Side-chain preferences of a helical minibinder for a bacterial outer membrane efflux protein

The target, an outer membrane efflux protein from Paludibacterium denitrificans, has the sequence MTRAKAGSVVAEAEAVKEQREDARTLVQLDVQRAVSLEVDAAERLQVAQTALASANEYLTIQRDRYRNGLANQTEVLAAETRRADSQRNLYTARYDHALAVVRLKRATGEL

The starting design, a 76-residue minibinder, has the sequence DDSALLRLLFELYQRDTAAVEAVARVARESRSTPDDDEAFEELIKIFDEINKRSKKINKELEKLLDELLERLDSDR

A model of the two together, with the target as the first chain:
Amino acid sequence: MTRAKAGSVVAEAEAVKEQREDARTLVQLDVQRAVSLEVDAAERLQVAQTALASANEYLTIQRDRYRNGLANQTEVLAAETRRADSQRNLYTARYDHALAVVRLKRATGEL
Amino acid sequence: DDSALLRLLFELYQRDTAAVEAVARVARESRSTPDDDEAFEELIKIFDEINKRSKKINKELEKLLDELLERLDSDR
């Protein structure tokens, strides 16, 4: 009886330890996923900012060329479209990055 | 409160994006230069107004991110 009771207590202690280790593993995986998503979102935001800066420069060049008779209206409108598309991509990237930052901070608070 | 402001900015972003996409589609599908300079100048004015709105929306998004980060840091 004493040995059987001692074995039951040890089995209960081991089960609780395994449940705690499983919970820590799940939190750690959630943090790792949140970090990866934030890194990816930050990279996409940087790319979108660079693309918009390039599209703005291209538009400035094409408008100047148009004023000097070296570009036509179609070339200017194509540059305006490229800039507009780049602005749309920047909006999406900013929103996604803000969301990823909030999720990362919440995930790390679970540690 | 923060959710309402983010929703408003997202709705403004979606409306601005739809207008930009509509104008961009017309410009890309055009096989010819606009018939006259008035039509071209009107399209340029539309793009300029969209650009002004886009700059304002981006500033508000940056401000909201800064506010959210400050609130999360104060949860220490």

The site is a long helical surface running from target R63 to K105. Target Y66, Q73, V76 and L77 lie at one end, charged E80, R83 and R88 near the middle, and Y91, Y95, V101 and V102 toward the other end. The binder lays two helices along it. All structures and binding outcomes described here are computed rather than measured. Each candidate carries mutations in the binder and is compared with the working design, the best one so far.

The first candidate, F40V, is expected to be a weaker binder. F40, in the binder's second helix, rests against target Y66, Q73, V76 and L77. Valine is probably too short to span this patch, although the mutant cannot be placed reliably on the target.

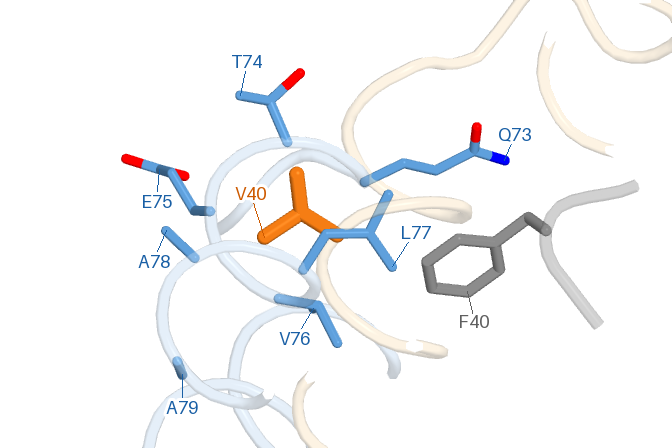
F40V laid onto the earlier pose near target Q73, V76 and L77, with the old side chain gray, the new one orange and target residues blue. Here and below, any dashes link polar atoms that lie close in one sampled model; some don't hold up in repeat predictions, and the text doesn't count them.

With E21Q/A27I/F40S, predicted affinity decreases. Glutamine removes the charge that pairs E21 with target R88, isoleucine adds bulk where A27 grazes target T81, and serine removes the F40 ring. The binding mode is uncertain, and the effects cannot be separated.

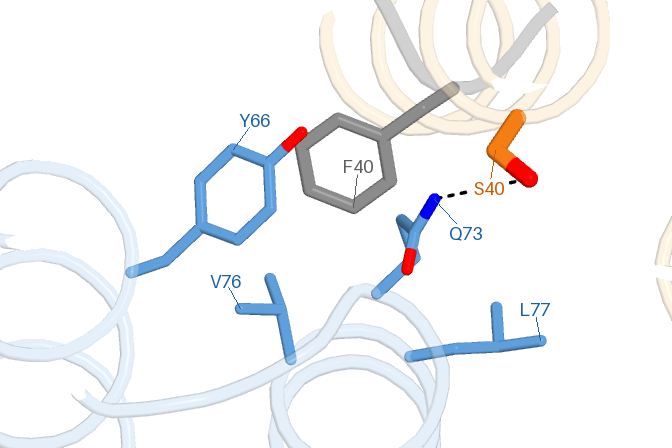
F40S with target Y66, Q73, V76 and L77.

F40Y is predicted to be harmful and also yields no dependable model of the complex. Tyrosine keeps the ring and adds only a hydroxyl, which suggests that the patch around target V76 and L77 is selective about both shape and polarity.

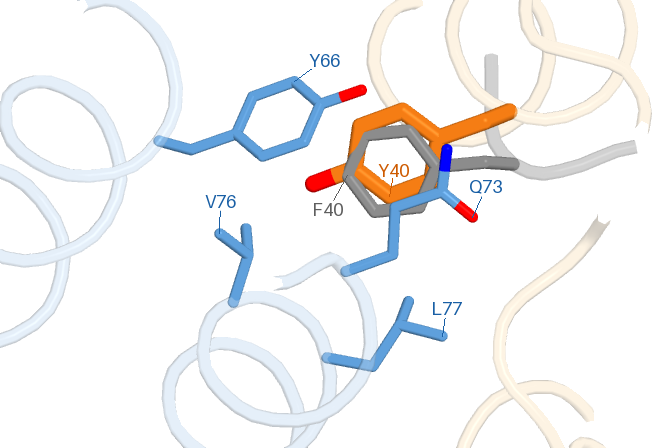
F40Y with target Y66, Q73, V76 and L77.

For S30A, predicted affinity increases greatly. S30, in the first helix, has no persistent contact, whereas alanine sits against target L77. Binder V23 and L61 also gain contacts with target A84 and Y91, while N58 loses its hold on target Y91 and R94. Alanine plausibly helps by offering a nonpolar surface to the leucine and favoring the helix. This becomes the working design.

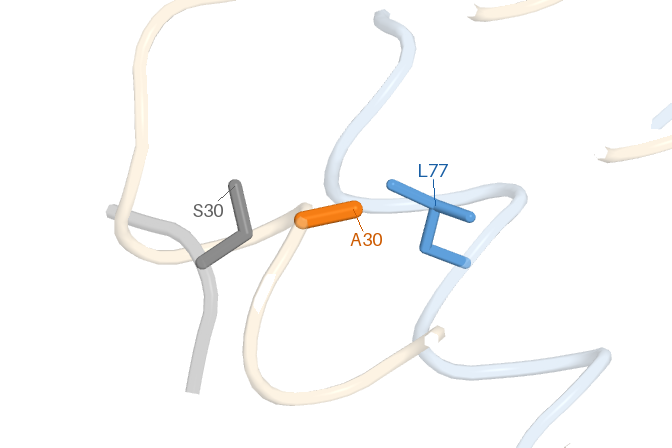
S30A beside target L77, with the old binder laid onto the new pose.

The neighboring mutation R31D is expected to give a much weaker binder. The long arginine lies across target T74, L77 and A78, and aspartate keeps none of these contacts. Binder L6, V20 and E21 lose packing too. Since the lost partners are uncharged, reach probably matters more here than charge pairing.

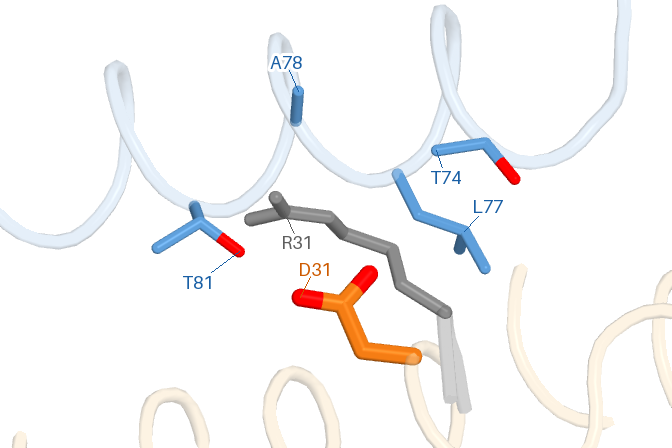
R31D with target T74, L77, A78 and T81.

A27S/S54L/N58E lowers predicted affinity. S27 still meets target T81, and E58 gains a salt bridge to target R94 and a hydrogen bond to target Q87. However, L54 cannot reproduce the serine's hydrogen bonding to target Y91, and binder D2, L6 and F10 lose packing at the far end of the site. The new polar contacts apparently do not offset these losses.

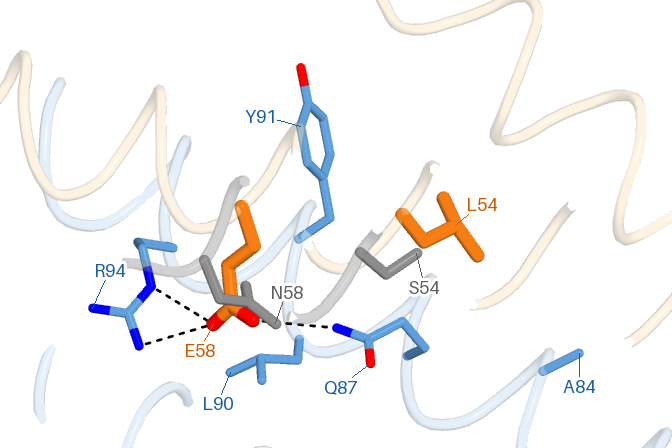
N58E and S54L with target Q87, L90, Y91 and R94.

T17L/L69Y is predicted to be helpful. Threonine only brushes target R88, whereas leucine lies against it. Y69 retains the contact with target V101 and reaches target H97, adding packing and a hydrogen bond. Both larger side chains seem to fill available space, though neither is tested alone, and both enter the working design.

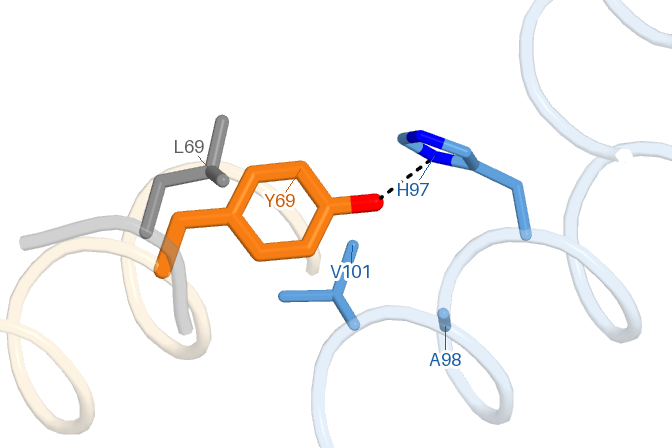
L69Y with target H97, A98 and V101.

Predicted affinity for V20A/R31D/I44M decreases sharply. A20 keeps target R88 but no longer reaches A84 or Q87, D31 scarcely meets the target, and M44 exchanges target E80 for V76. R31D is strongly unfavorable by itself, so this result says little about the other two mutations.

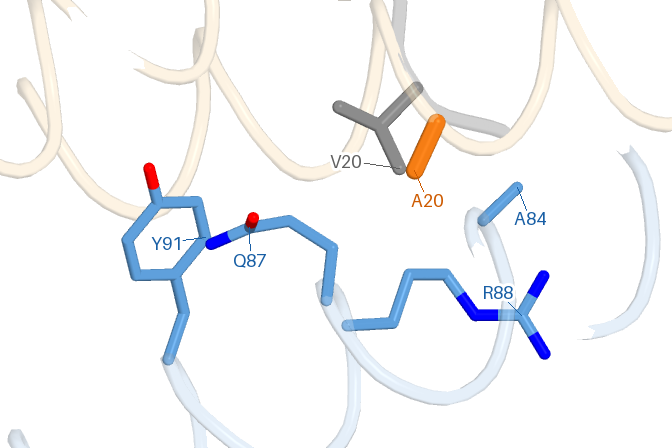
V20A with target A84, Q87, R88 and Y91.

The candidate L9V/D48Y/N51Q is expected to be a far weaker binder, and its placement is unresolved. L9 makes only glancing contact with target A98, N51 lies against target R83, and D48 forms a salt bridge with target R63. Losing that bridge is one possible cause, even though tyrosine also removes a negative charge near target E80.

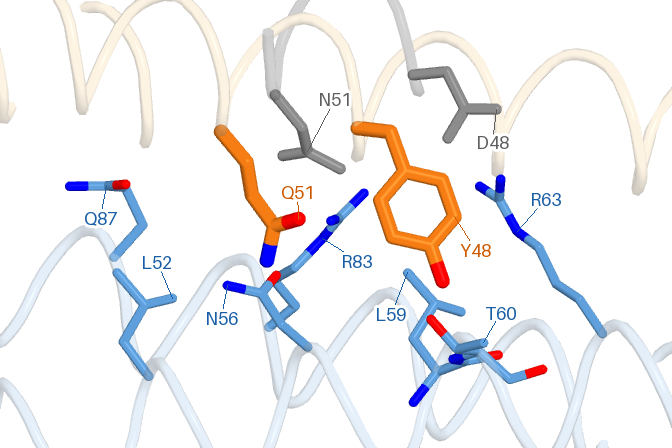
N51Q and D48Y laid onto the earlier pose near target R63, R83 and Q87.

L17N/F47H is predicted to be very harmful. It puts polar residues in place of the leucine against target R88 and the phenylalanine against target E80. No reliable complex emerges, but these charged target residues may be acting as packing surfaces through their aliphatic stems.

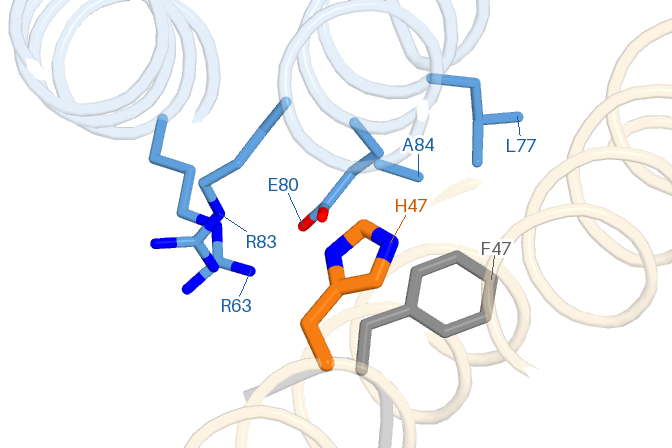
F47H laid onto the earlier pose near target L77, E80 and R83.

R31V/I44D/Y69M brings a large decrease in predicted affinity. V31, like aspartate before it, falls short of the target, and M69 keeps target V101 but loses H97. D44 forms a salt bridge with target R63, yet places a negative charge beside target E80, where isoleucine had packed. Any of these changes could contribute.

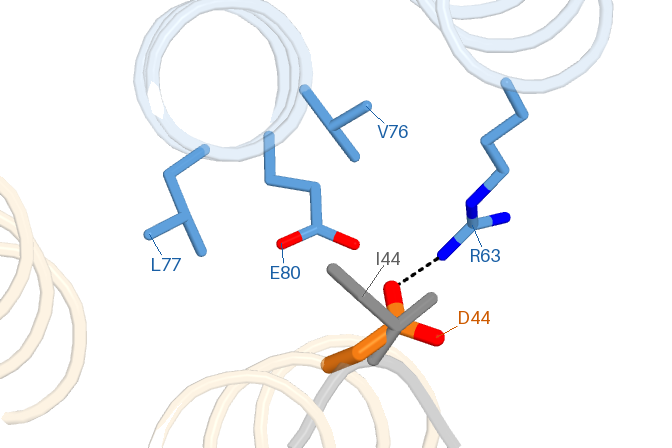
I44D with target R63, V76, L77 and E80.

E62S is predicted to be harmless, leaving affinity about the same. The glutamate's salt bridge to target R94 disappears, and serine makes only marginal contact. The pair may contribute little because water competes well for exposed charges. The working design keeps E62.

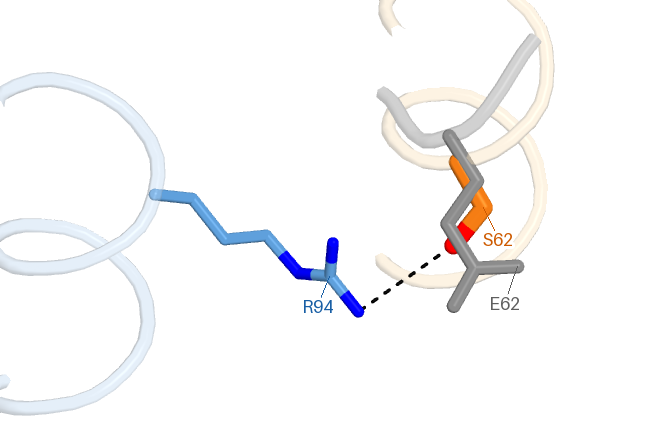
E62S beside target R94.

With F47G, predicted affinity decreases markedly. The ring that lay against target E80 is gone, and the binder shifts, gaining some contacts but losing those of L6 with target A98 and L99 and of V23 with target A84. F47 probably helps seat the binder, although glycine may also destabilize the second helix.

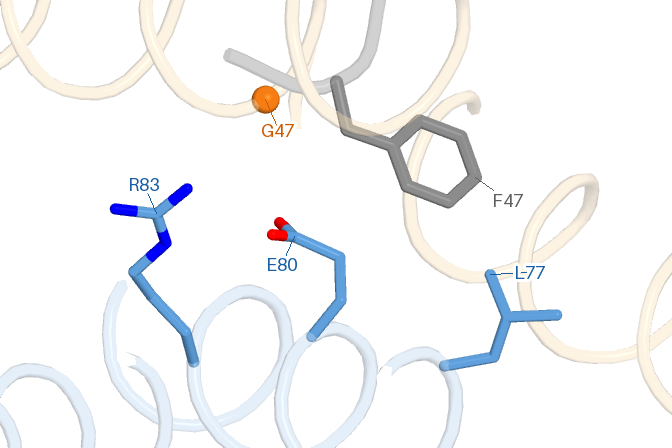
F47G with target L77, E80 and R83.

Y13G/F40K is expected to bind more weakly. Glycine gives up the tyrosine's packing against target Y91 and Y95, while K40 retains only target Y66 from the patch that phenylalanine covered. Nearby, binder D35 loses its backbone hydrogen bond to target Q73. Reduced coverage in both regions is a likely explanation.

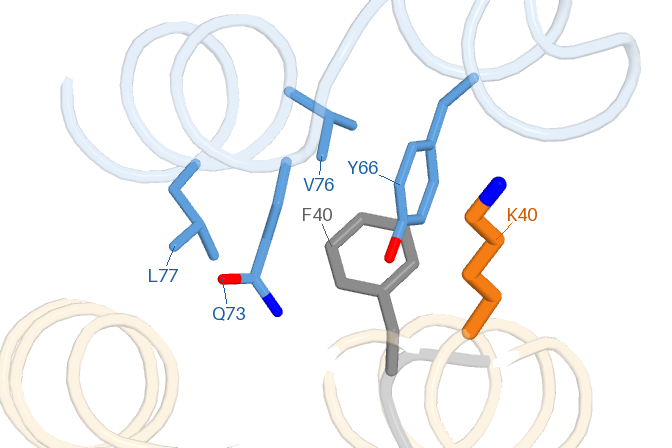
F40K with target Y66, Q73, V76 and L77.

D16L/L68Y/D73R is expected to be a much stronger binder. L16 keeps the packing against target Y91 without the aspartate's charge or hydrogen bond, Y68 meets target V102 as leucine did, and binder position 73 has no lasting contact before or after. Binder L9 and Y13 gain contacts with target Y95 and T92, while L6 and E21 lose some packing. Leucine may suit the face of Y91 better than a carboxylate does, but no mutation is isolated. All three are carried into the working design.

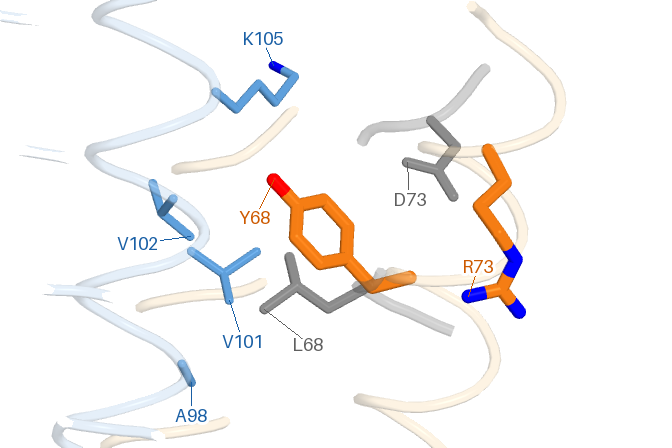
L68Y and D73R with target A98, V101, V102 and K105.

For L16Y, predicted affinity decreases steeply. Tyrosine still touches target Y91 and adds packing and a hydrogen bond with target Q87, but binder V20 loses contact with both, and binder Y13 loses target Y95. The larger ring appears to displace its neighbors in the first helix.

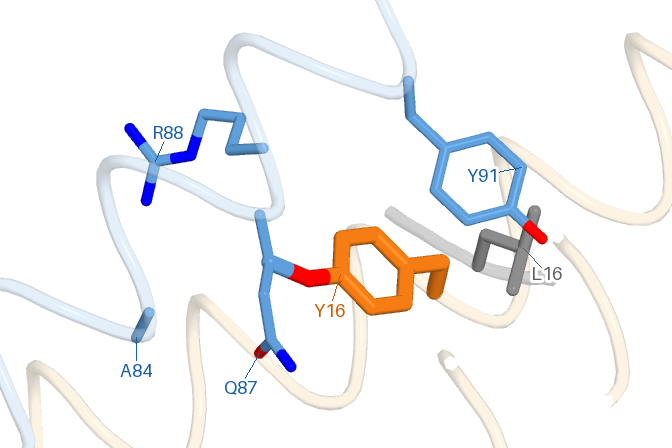
L16Y with target A84, Q87, R88 and Y91.

V20T/D35N/K55A leaves predicted affinity essentially unchanged. Threonine, shaped like valine, keeps target Q87, R88 and Y91, and binder V23 picks up the lost contact with target A84. The loop residue at 35 bonds to target Q73 through its backbone, which asparagine preserves, and position 55 stays clear of the target. These mutations are not retained.

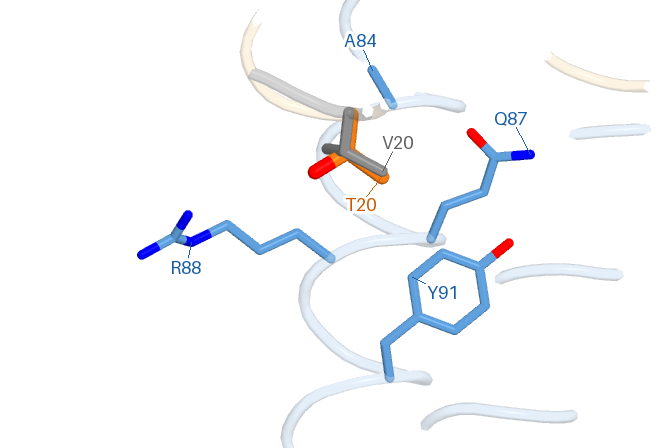
V20T with target A84, Q87, R88 and Y91.

Y13V/D75A is predicted to be harmless and is not adopted. Valine loses the hydrogen bond and packing with target T92 but still meets target Y91 and Y95, while binder position 75 makes no sustained contact. Nonpolar contact at position 13 may therefore matter more than the hydroxyl.

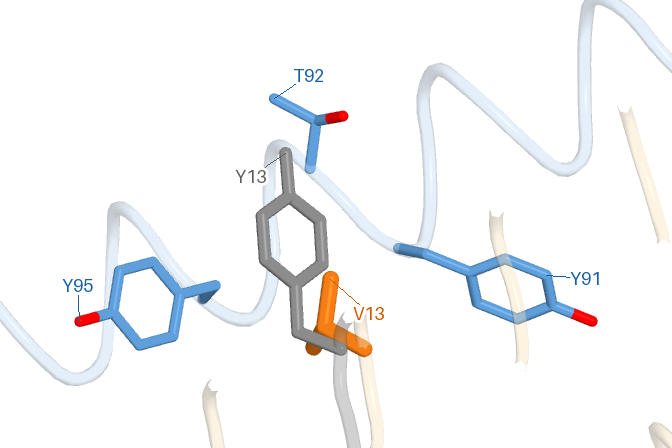
Y13V with target Y91, T92 and Y95.

The best design overall carries D16L/T17L/S30A/L68Y/L69Y/D73R. It is expected to be a far stronger binder than the starting design, and its interface is modelled with confidence. Its sequence is DDSALLRLLFELYQRLLAAVEAVARVAREARSTPDDDEAFEELIKIFDEINKRSKKINKELEKLLDEYYERLRSDR

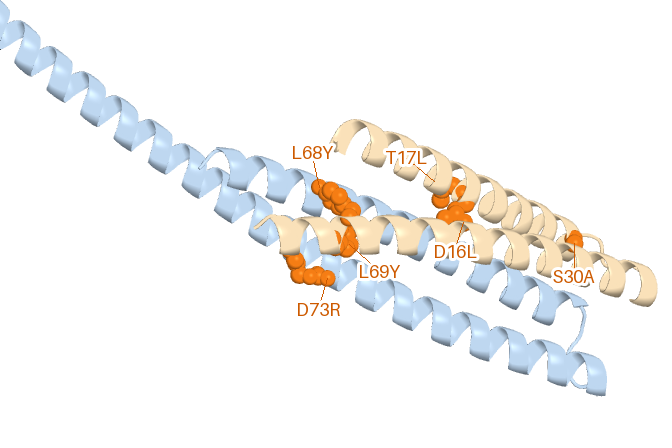
The final complex, with the target pale blue, the binder pale orange and side chains that differ from the start as orange spheres.

The predictions favor continuous, largely nonpolar packing along this target. Around target L77, they favor phenylalanine at binder position 40, alanine at 30 and the long arginine at 31. Binder F47 and I44 cover target E80, while D48 pairs with target R63. Around target R88, Y91 and Y95, the preferred set is leucine at binder 16 and 17, valine or threonine at 20, and tyrosine or valine at 13. Tyrosines at binder 68 and 69 fit against target V102 and V101, although their advantage, like that of the two leucines, appears only in combinations.

The predictions disfavor replacing F40, even with tyrosine, shortening R31, removing the F47 ring, or crowding position 16 with tyrosine. Polar substitutions at binder 17 and 44 and loss of D48 are also suspect, on weaker evidence. The salt bridge from binder E62 to target R94 appears dispensable, and new hydrogen bonds or salt bridges are not predicted to help where they cost existing packing.